Engineer: The target is an ETS domain-containing protein from Protostomia, possibly just one domain of it: IDVNISLWQFLLELLMSETRKDLLDWTDAKGEFKLIKAEEVAKLWGIRKNKPKMNYDKLSRALRYYYDRNIMKKVPGKKFSYQFVN

The starting nanobody, numbered sequentially like the target, is: QVQLQESGGGLVQAGGSLRLSCAASGGTGTLYASGWFRQAPGKEREFVAASIASTGITYYADSVRGRFTISRDNAKNTVYLEMNSLKPEDTAVYYCAAVYEIPTPGGRTMVTMFWGQGTQVTVSS

The two are predicted to dock like this:
Amino acid sequence: IDVNISLWQFLLELLMSETRKDLLDWTDAKGEFKLIKAEEVAKLWGIRKNKPKMNYDKLSRALRYYYDRNIMKKVPGKKFSYQFVN
Amino acid sequence: QVQLQESGGGLVQAGGSLRLSCAASGGTGTLYASGWFRQAPGKEREFVAASIASTGITYYADSVRGRFTISRDNAKNTVYLEMNSLKPEDTAVYYCAAVYEIPTPGGRTMVTMFWGQGTQVTVSS
Repeated sequence: IDVNISLWQFLLELLMSETRKDLLDWTDAKGEFKLIKAEEVAKLWGIRKNKPKMNYDKLSRALRYYYDRNIMKKVPGKKFSYQFVN
Repeated sequence: QVQLQESGGGLVQAGGSLRLSCAASGGTGTLYASGWFRQAPGKEREFVAASIASTGITYYADSVRGRFTISRDNAKNTVYLEMNSLKPEDTAVYYCAAVYEIPTPGGRTMVTMFWGQGTQVTVSS
């Protein structure tokens, strides 16, 4: 397991694999996805990074760093929804 | 800025084949991944196939596995979707997408997902 993976890579690879559509999936908008079971996604991320205390609060805080790096943005008005910047 | 241009769509009878192309131009970033999505009339956009540039790992939606093949020609900056054994259910507008990593002057990496305009595939029964 590559513990050097970044959060955006982890999310993108889960989305592309379609192995956990019950937890996160693409929406109708280009590059937009929803964390359907956000705490479960955070748990999987914690397992991948060997961080057992990972939760959605921490994961979402990490995603906020992506906004000024032009990687992702939060979708206004939609809970648990994010979009890869285009 | 990277621009993506799809081609190769058209009308084909069920059981037939098409190859879609998606040529990238205008950018200097490093490709991380490329893929294909589709949207049929009255349906939500759905994932079709993707590949990771550095590893060559490919992914396919269950509905197309075994019939569609994603591939890439790095010299032409072009990703392909070879579609065989086409069914009427494959009728859709097909969009290519690509994720690029772009270094910035501040030492940070920028990541952008680019999209093509779409190409129509129609499979008649």

Analyst: Nothing here is measured; every structure and every effect on binding is a model's prediction.

Engineer: What happens with Met110→Glu + Thr112→Ile, in the nanobody's CDR3?

Analyst: The modelled interface improves. Glu110 keeps methionine's contact with the target's Asn70 and adds a hydrogen bond, while Ile112 lies against the target's Asn86 as threonine did. A carboxylate is a good partner for an asparagine amide, which may explain the gain, though the mutations are not separated. Both are carried forward.

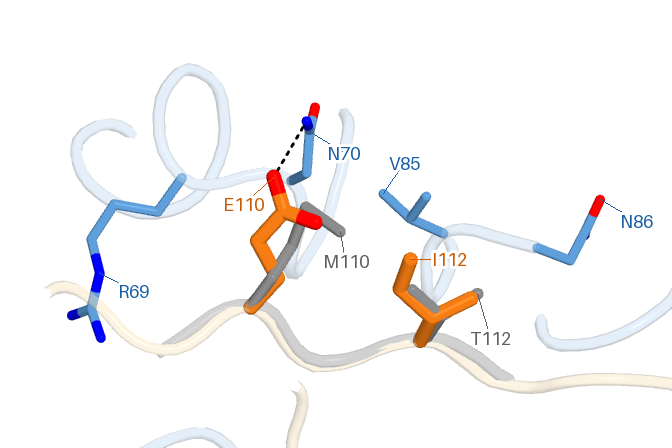
Met110→Glu and Thr112→Ile beside target Arg69, Asn70, Val85 and Asn86, with old side chains gray, new ones orange and target residues blue. Throughout, dashed lines are the polar contacts of just the one model drawn; the text counts only contacts that most of the models share.

Engineer: What about Tyr32→Leu, in CDR1?

Analyst: The modelled interaction gets much weaker, and the nanobody has no reliable placement. Tyr32 covers Trp8, Gln9 and Leu12 on a target helix and hydrogen-bonds to its Glu13. Leucine has neither the broad ring nor the hydroxyl, so it probably cannot serve that surface. Tyrosine stays.

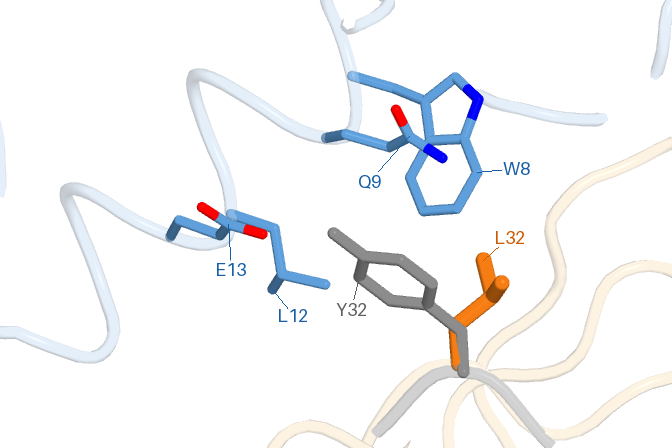
Tyr32→Leu, laid onto the earlier design's pose, with target Trp8, Gln9, Leu12 and Glu13.

Engineer: And Glu101→Asp, in CDR3?

Analyst: The modelled interface deteriorates sharply, again without a dependable pose. Glu101 rests against the target's Trp8. Aspartate has the same charge but is one methylene shorter, so reach may be what matters, although that contact hardly accounts for so large an effect. Glutamate is retained.

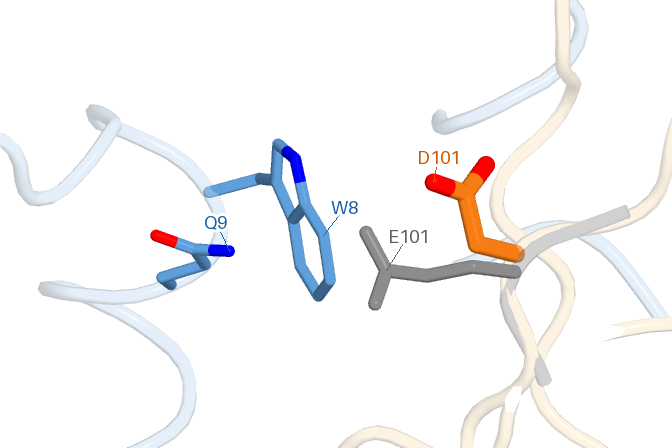
Glu101→Asp near target Trp8 and Gln9.

Engineer: How does Arg108→Tyr do, in the same loop?

Analyst: It makes the modelled interaction stronger. Both side chains lie against the target's Arg69, but arginine brings a second positive charge there, whereas tyrosine offers a neutral ring. Relief of repulsion is a plausible reason. The nanobody's Glu44 also loses a close approach to the like-charged target Asp28. Tyr108 joins the best design so far.

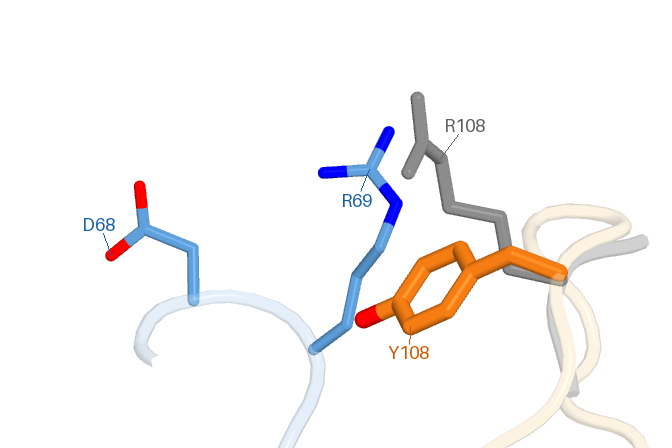
Arg108→Tyr beside target Asp68 and Arg69.

Engineer: What comes of Ala50→Val + Thr109→Lys + Val111→Phe + Ile112→Leu?

Analyst: A far weaker modelled interaction, with no trustworthy pose. Beforehand, CDR2's Ala50 touches target Met16. In CDR3, Thr109 grazes target Arg69 and Ile71, and Ile112 meets target Val85 and Asn86. Val111 nestles against target Trp8 and Ile71, with a backbone hydrogen bond to Asn70. Phenylalanine could crowd that spot, but no single mutation can be blamed. All are dropped.

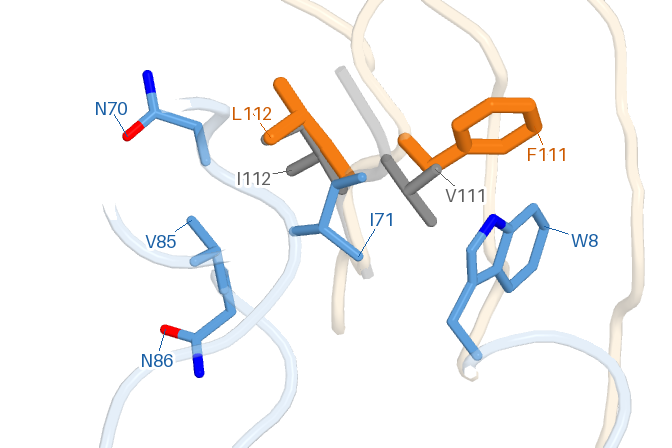
Val111→Phe and Ile112→Leu, laid onto the earlier design's pose, with target Trp8, Asn70, Ile71, Val85 and Asn86.

Engineer: What does Tyr59→Gly do in CDR2?

Analyst: The modelled interface improves, so Gly59 is kept. Tyrosine's contacts with target Met16 and Ser17 give way to a hydrogen bond between the backbones of Gly59 and Met16. The nanobody's Phe47 now reaches target Trp26, and its Ile57 reaches Ser17. However, Tyr32 loses its hydrogen bond to target Glu13, Arg45 loses one to target Asp28, and Glu44 nears that aspartate again. Removing the ring may let the nanobody settle differently, but these mixed changes give no clear cause.

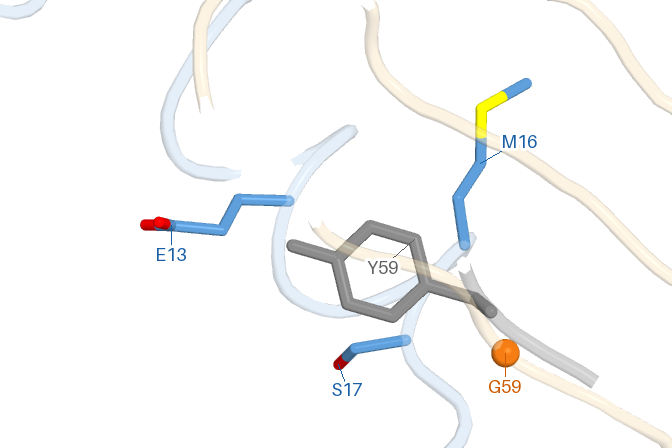
Tyr59→Gly near target Glu13, Met16 and Ser17.

Engineer: How about Gly35→Met + Ala50→Gly + Ile52→Asn + Val99→Ile?

Analyst: The modelled interaction gets stronger. In CDR1, where glycine made no lasting contact, Met35 reaches target Leu12, Met16 and Trp26. In CDR3, Ile99 keeps valine's contact with target Leu12 and adds Phe84. CDR2 recedes: Ala50 touched target Met16 and Ile52 touched Glu13, but their replacements only brush Met16, and Gly59 loses its backbone bond. Filling out the hydrophobic patch likely helps, though the credit belongs to the set. All four enter the best design so far.

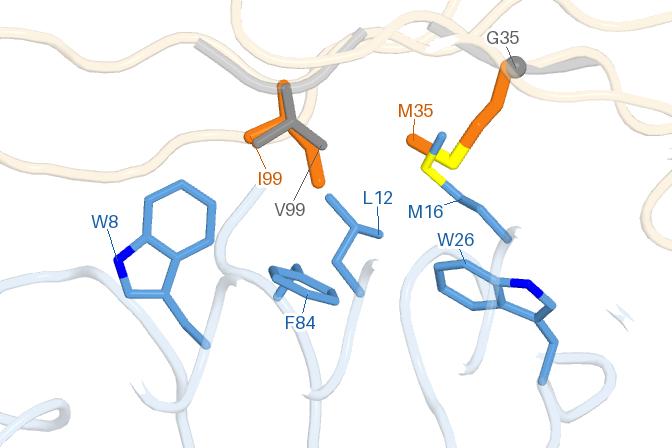
Gly35→Met and Val99→Ile with target Trp8, Leu12, Met16, Trp26 and Phe84.

Engineer: What if position 50 changes again, with Gly50→Asn?

Analyst: The modelled interface deteriorates. Where glycine hardly meets target Met16, Asn50 presses against it and hydrogen-bonds to its backbone. But the nanobody's Met35 loses target Leu12 and Met16, and its Phe47 also loses Met16. The new polar contact seems to come at the expense of more valuable hydrophobic packing, so Gly50 remains.

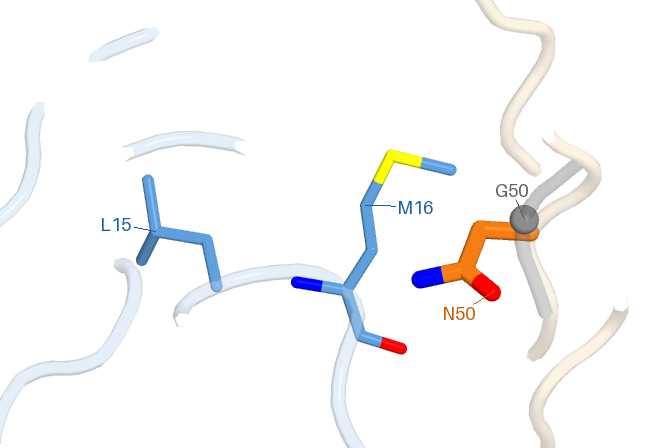
Gly50→Asn beside target Leu15 and Met16.

Engineer: And Tyr32→Leu + Tyr108→Phe together?

Analyst: That pair makes the modelled interaction much weaker and is rejected. Leu32 touches only Trp8 on the target, giving up Gln9 and Leu12, and Phe108 has no stable hold on target Arg69. The nanobody's Met35 and Glu101 also lose target Leu12 and Trp8, respectively. Since Tyr32→Leu is very damaging alone, it is the likelier cause.

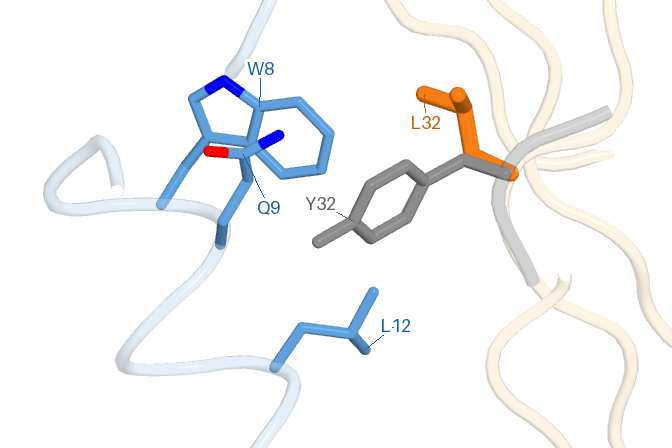
Tyr32→Leu with target Trp8, Gln9 and Leu12.

Engineer: What is the effect of Ser34→Tyr, in CDR1?

Analyst: The modelled interaction stays about the same. Serine and tyrosine both make only marginal contact with target Met16, suggesting that the added ring points away from the interface. Ser34 is left in place.

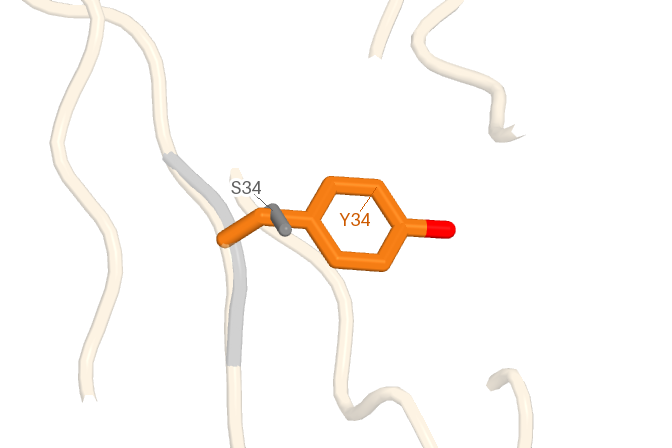
Ser34→Tyr, with no target residue close enough to be drawn.

Engineer: Where does Gly59→Ala + Glu110→Lys lead?

Analyst: To a weaker modelled interaction. Ala59 makes firmer contact with target Ser17 than glycine does, but Lys110 loses glutamate's packing and hydrogen bond with target Asn70. The neighboring Val111 loses its backbone bond to Asn70 too. Lysine's positive charge may be unwelcome near target Arg69, though its effect is not isolated. Neither mutation is kept.

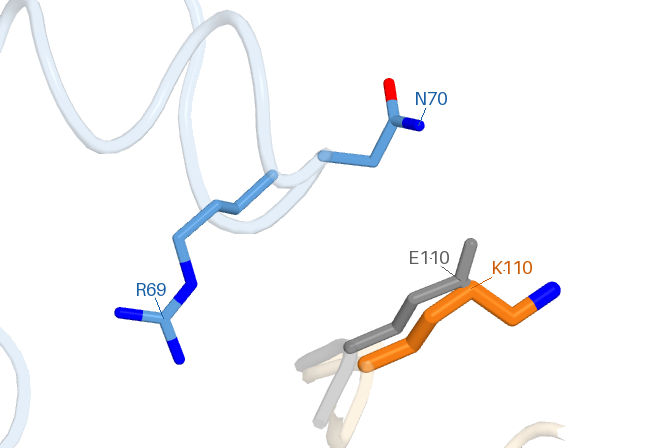
Glu110→Lys near target Arg69 and Asn70.

Engineer: What about Tyr32→Phe + Ala33→Arg + Ser34→Asp + Ile112→Phe?

Analyst: The modelled interface deteriorates greatly, and the set is discarded. Phe32 preserves tyrosine's contacts with target Trp8, Gln9 and Leu12, Asp34 still skims Met16, and Phe112 still meets Val85. Arg33 extends alanine's contact with target Met16 to Leu12, which the nanobody's Met35 loses. A long, charged side chain may disrupt this hydrophobic patch, but the contacts change too little to settle the cause.

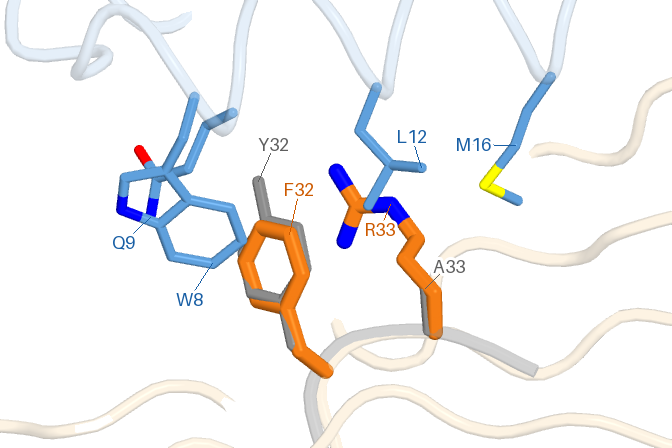
Tyr32→Phe and Ala33→Arg with target Trp8, Gln9, Leu12 and Met16.

Engineer: How does CDR3 take Tyr108→Ser + Thr109→Arg?

Analyst: The modelled interface is essentially unchanged. Ser108 gives up the ring's contact with target Arg69, while Arg109, like threonine, only grazes target Arg69 and Ile71. Unless the mutations offset each other, the ring is dispensable, and the earlier gain at 108 may owe more to removing arginine. The best design so far stands.

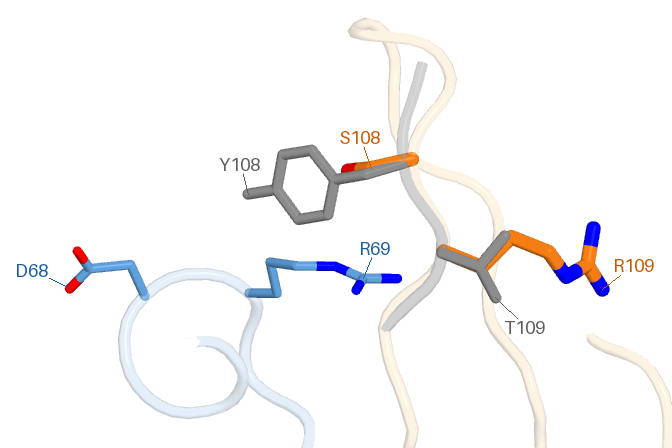
Tyr108→Ser and Thr109→Arg near target Asp68 and Arg69.

Engineer: And Ile99→Tyr?

Analyst: The modelled interaction gets weaker. Tyrosine touches target Leu12 and Phe84 just as isoleucine does, but the nanobody's Met35 loses Leu12 and its Val111 loses the backbone bond to target Asn70. The larger ring probably unsettles its neighbors in a space better suited to a compact aliphatic side chain. Ile99 stays.

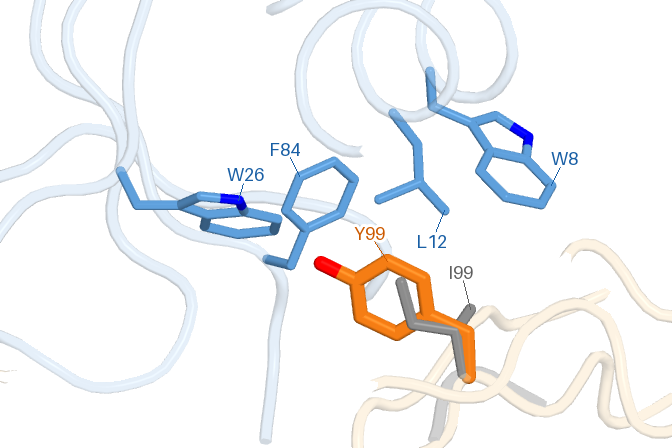
Ile99→Tyr among target Trp8, Leu12, Trp26 and Phe84.

Engineer: What happens in CDR2 with Ser51→Tyr + Gly59→Phe?

Analyst: There is little change in the modelled interaction. Tyr51 remains as peripheral to target Met16 as serine. Phe59 lies against target Met16 and Ser17, which glycine only brushes, yet the added contact brings no net benefit. Neither is adopted.

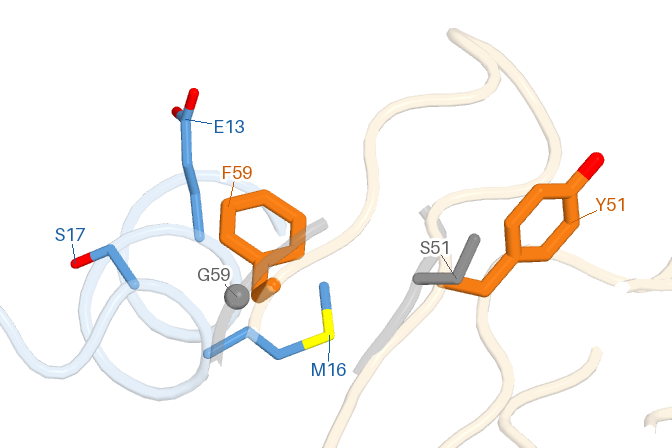
Ser51→Tyr and Gly59→Phe near target Glu13, Met16 and Ser17.

Engineer: What about Ser51→Gly alone?

Analyst: The modelled interface holds about steady. With or without a side chain, this position scarcely meets target Met16, so it appears to contribute little directly. Serine is retained.

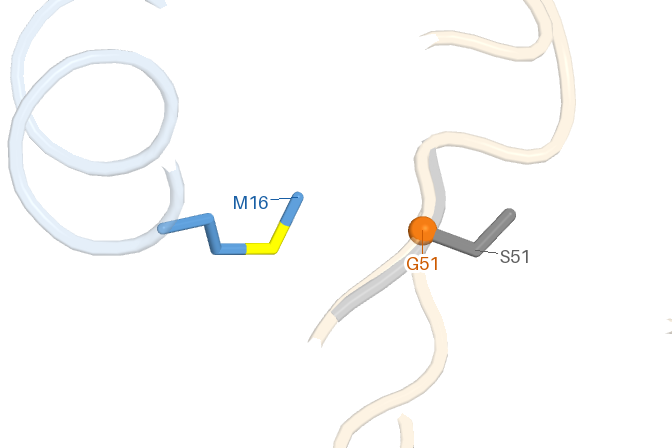
Ser51→Gly near target Met16.

Engineer: How does Tyr32→Met + Gly59→Leu + Thr109→Phe + Val111→Phe fare?

Analyst: The modelled interaction becomes far weaker, and no convincing pose emerges. Gly59 and Thr109 have only glancing contacts to lose, but Tyr32 covers target Trp8, Gln9 and Leu12, and Val111 fits against Trp8 and Ile71. Altering both residues that flank this tryptophan is a plausible cause, though an unproven one. The variant is set aside.

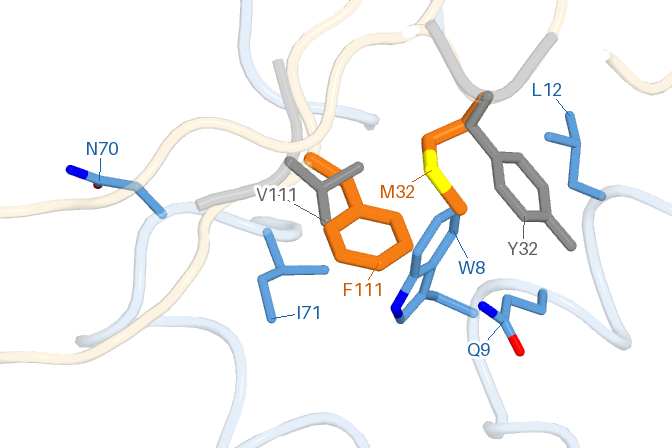
Tyr32→Met and Val111→Phe, laid onto the earlier design's pose, with target Trp8, Gln9, Leu12, Asn70 and Ile71.

Engineer: What if Gly59→Tyr restores the starting residue?

Analyst: The modelled interaction is about as strong as before. Tyrosine regains its contacts with target Met16 and Ser17 to no net effect. Glycine's earlier advantage thus seems to depend on its surroundings, consistent with the loss of its backbone bond when positions 35, 50, 52 and 99 change. Gly59 stays.

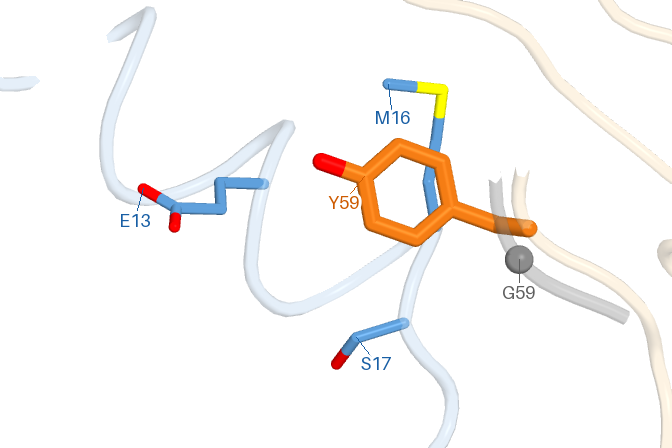
Gly59→Tyr near target Glu13, Met16 and Ser17.

Engineer: And Tyr108→Phe by itself?

Analyst: The modelled interface neither improves nor deteriorates appreciably, so Tyr108 remains. Either ring rests against target Arg69, making the hydroxyl look unnecessary. This also supports Leu32 as the cause of the large loss when the two mutations are paired.

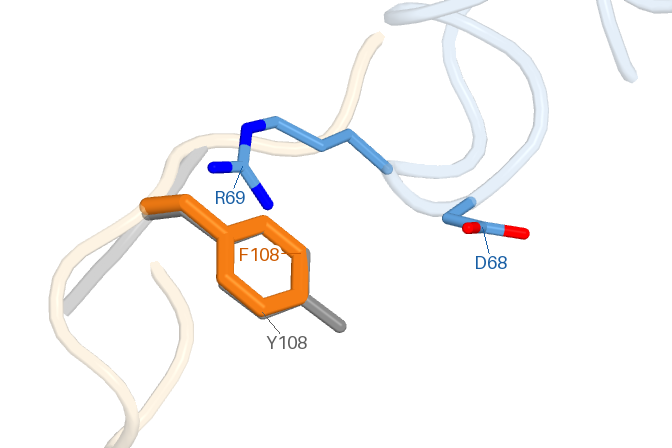
Tyr108→Phe beside target Asp68 and Arg69.

Engineer: Which design is best overall?

Analyst: The one carrying Gly35→Met + Ala50→Gly + Ile52→Asn + Tyr59→Gly + Val99→Ile + Arg108→Tyr + Met110→Glu + Thr112→Ile. Its modelled interaction is far stronger than the starting nanobody's, and its interface is predicted with confidence.

Its sequence is: QVQLQESGGGLVQAGGSLRLSCAASGGTGTLYASMWFRQAPGKEREFVAGSNASTGITGYADSVRGRFTISRDNAKNTVYLEMNSLKPEDTAVYYCAAIYEIPTPGGYTEVIMFWGQGTQVTVSS

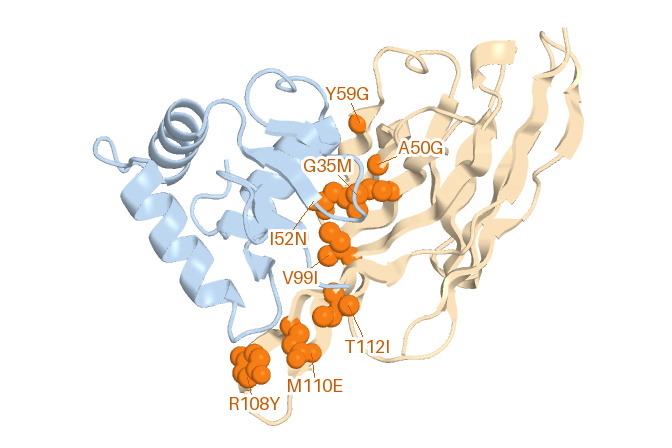
The whole final complex, with the target pale blue, the nanobody pale orange and side chains that differ from the start as orange spheres.

Engineer: What does this target want from a binder?

Analyst: The predictions favor close hydrophobic coverage of the target's Trp8, Leu12, Met16, Trp26 and Phe84. On the nanobody, that means tyrosine's ring at 32, glutamate's reach at 101, and aliphatic side chains such as Met35, Ile99 and Val111, with small residues at 33 and 50. The nanobody's Phe37, Phe47 and Met113 also cover that surface, although they are never varied.

Around the patch, the favored design hydrogen-bonds through Glu110 and the Val111 backbone to target Asn70, through the Met113 backbone to target Val85, and through Arg45 to target Asp28. A neutral residue suits nanobody position 108, while 34, 51 and, in the final setting, 59 appear tolerant.

The predictions argue against leucine at 32, aspartate at 101, tyrosine at 99 and asparagine at 50. Less certainly, they disfavor bulk at 33 or 111 and positive charge at 108 or 110. Above all, they discourage gaining a contact at the cost of the packing around the target's Leu12 and Met16.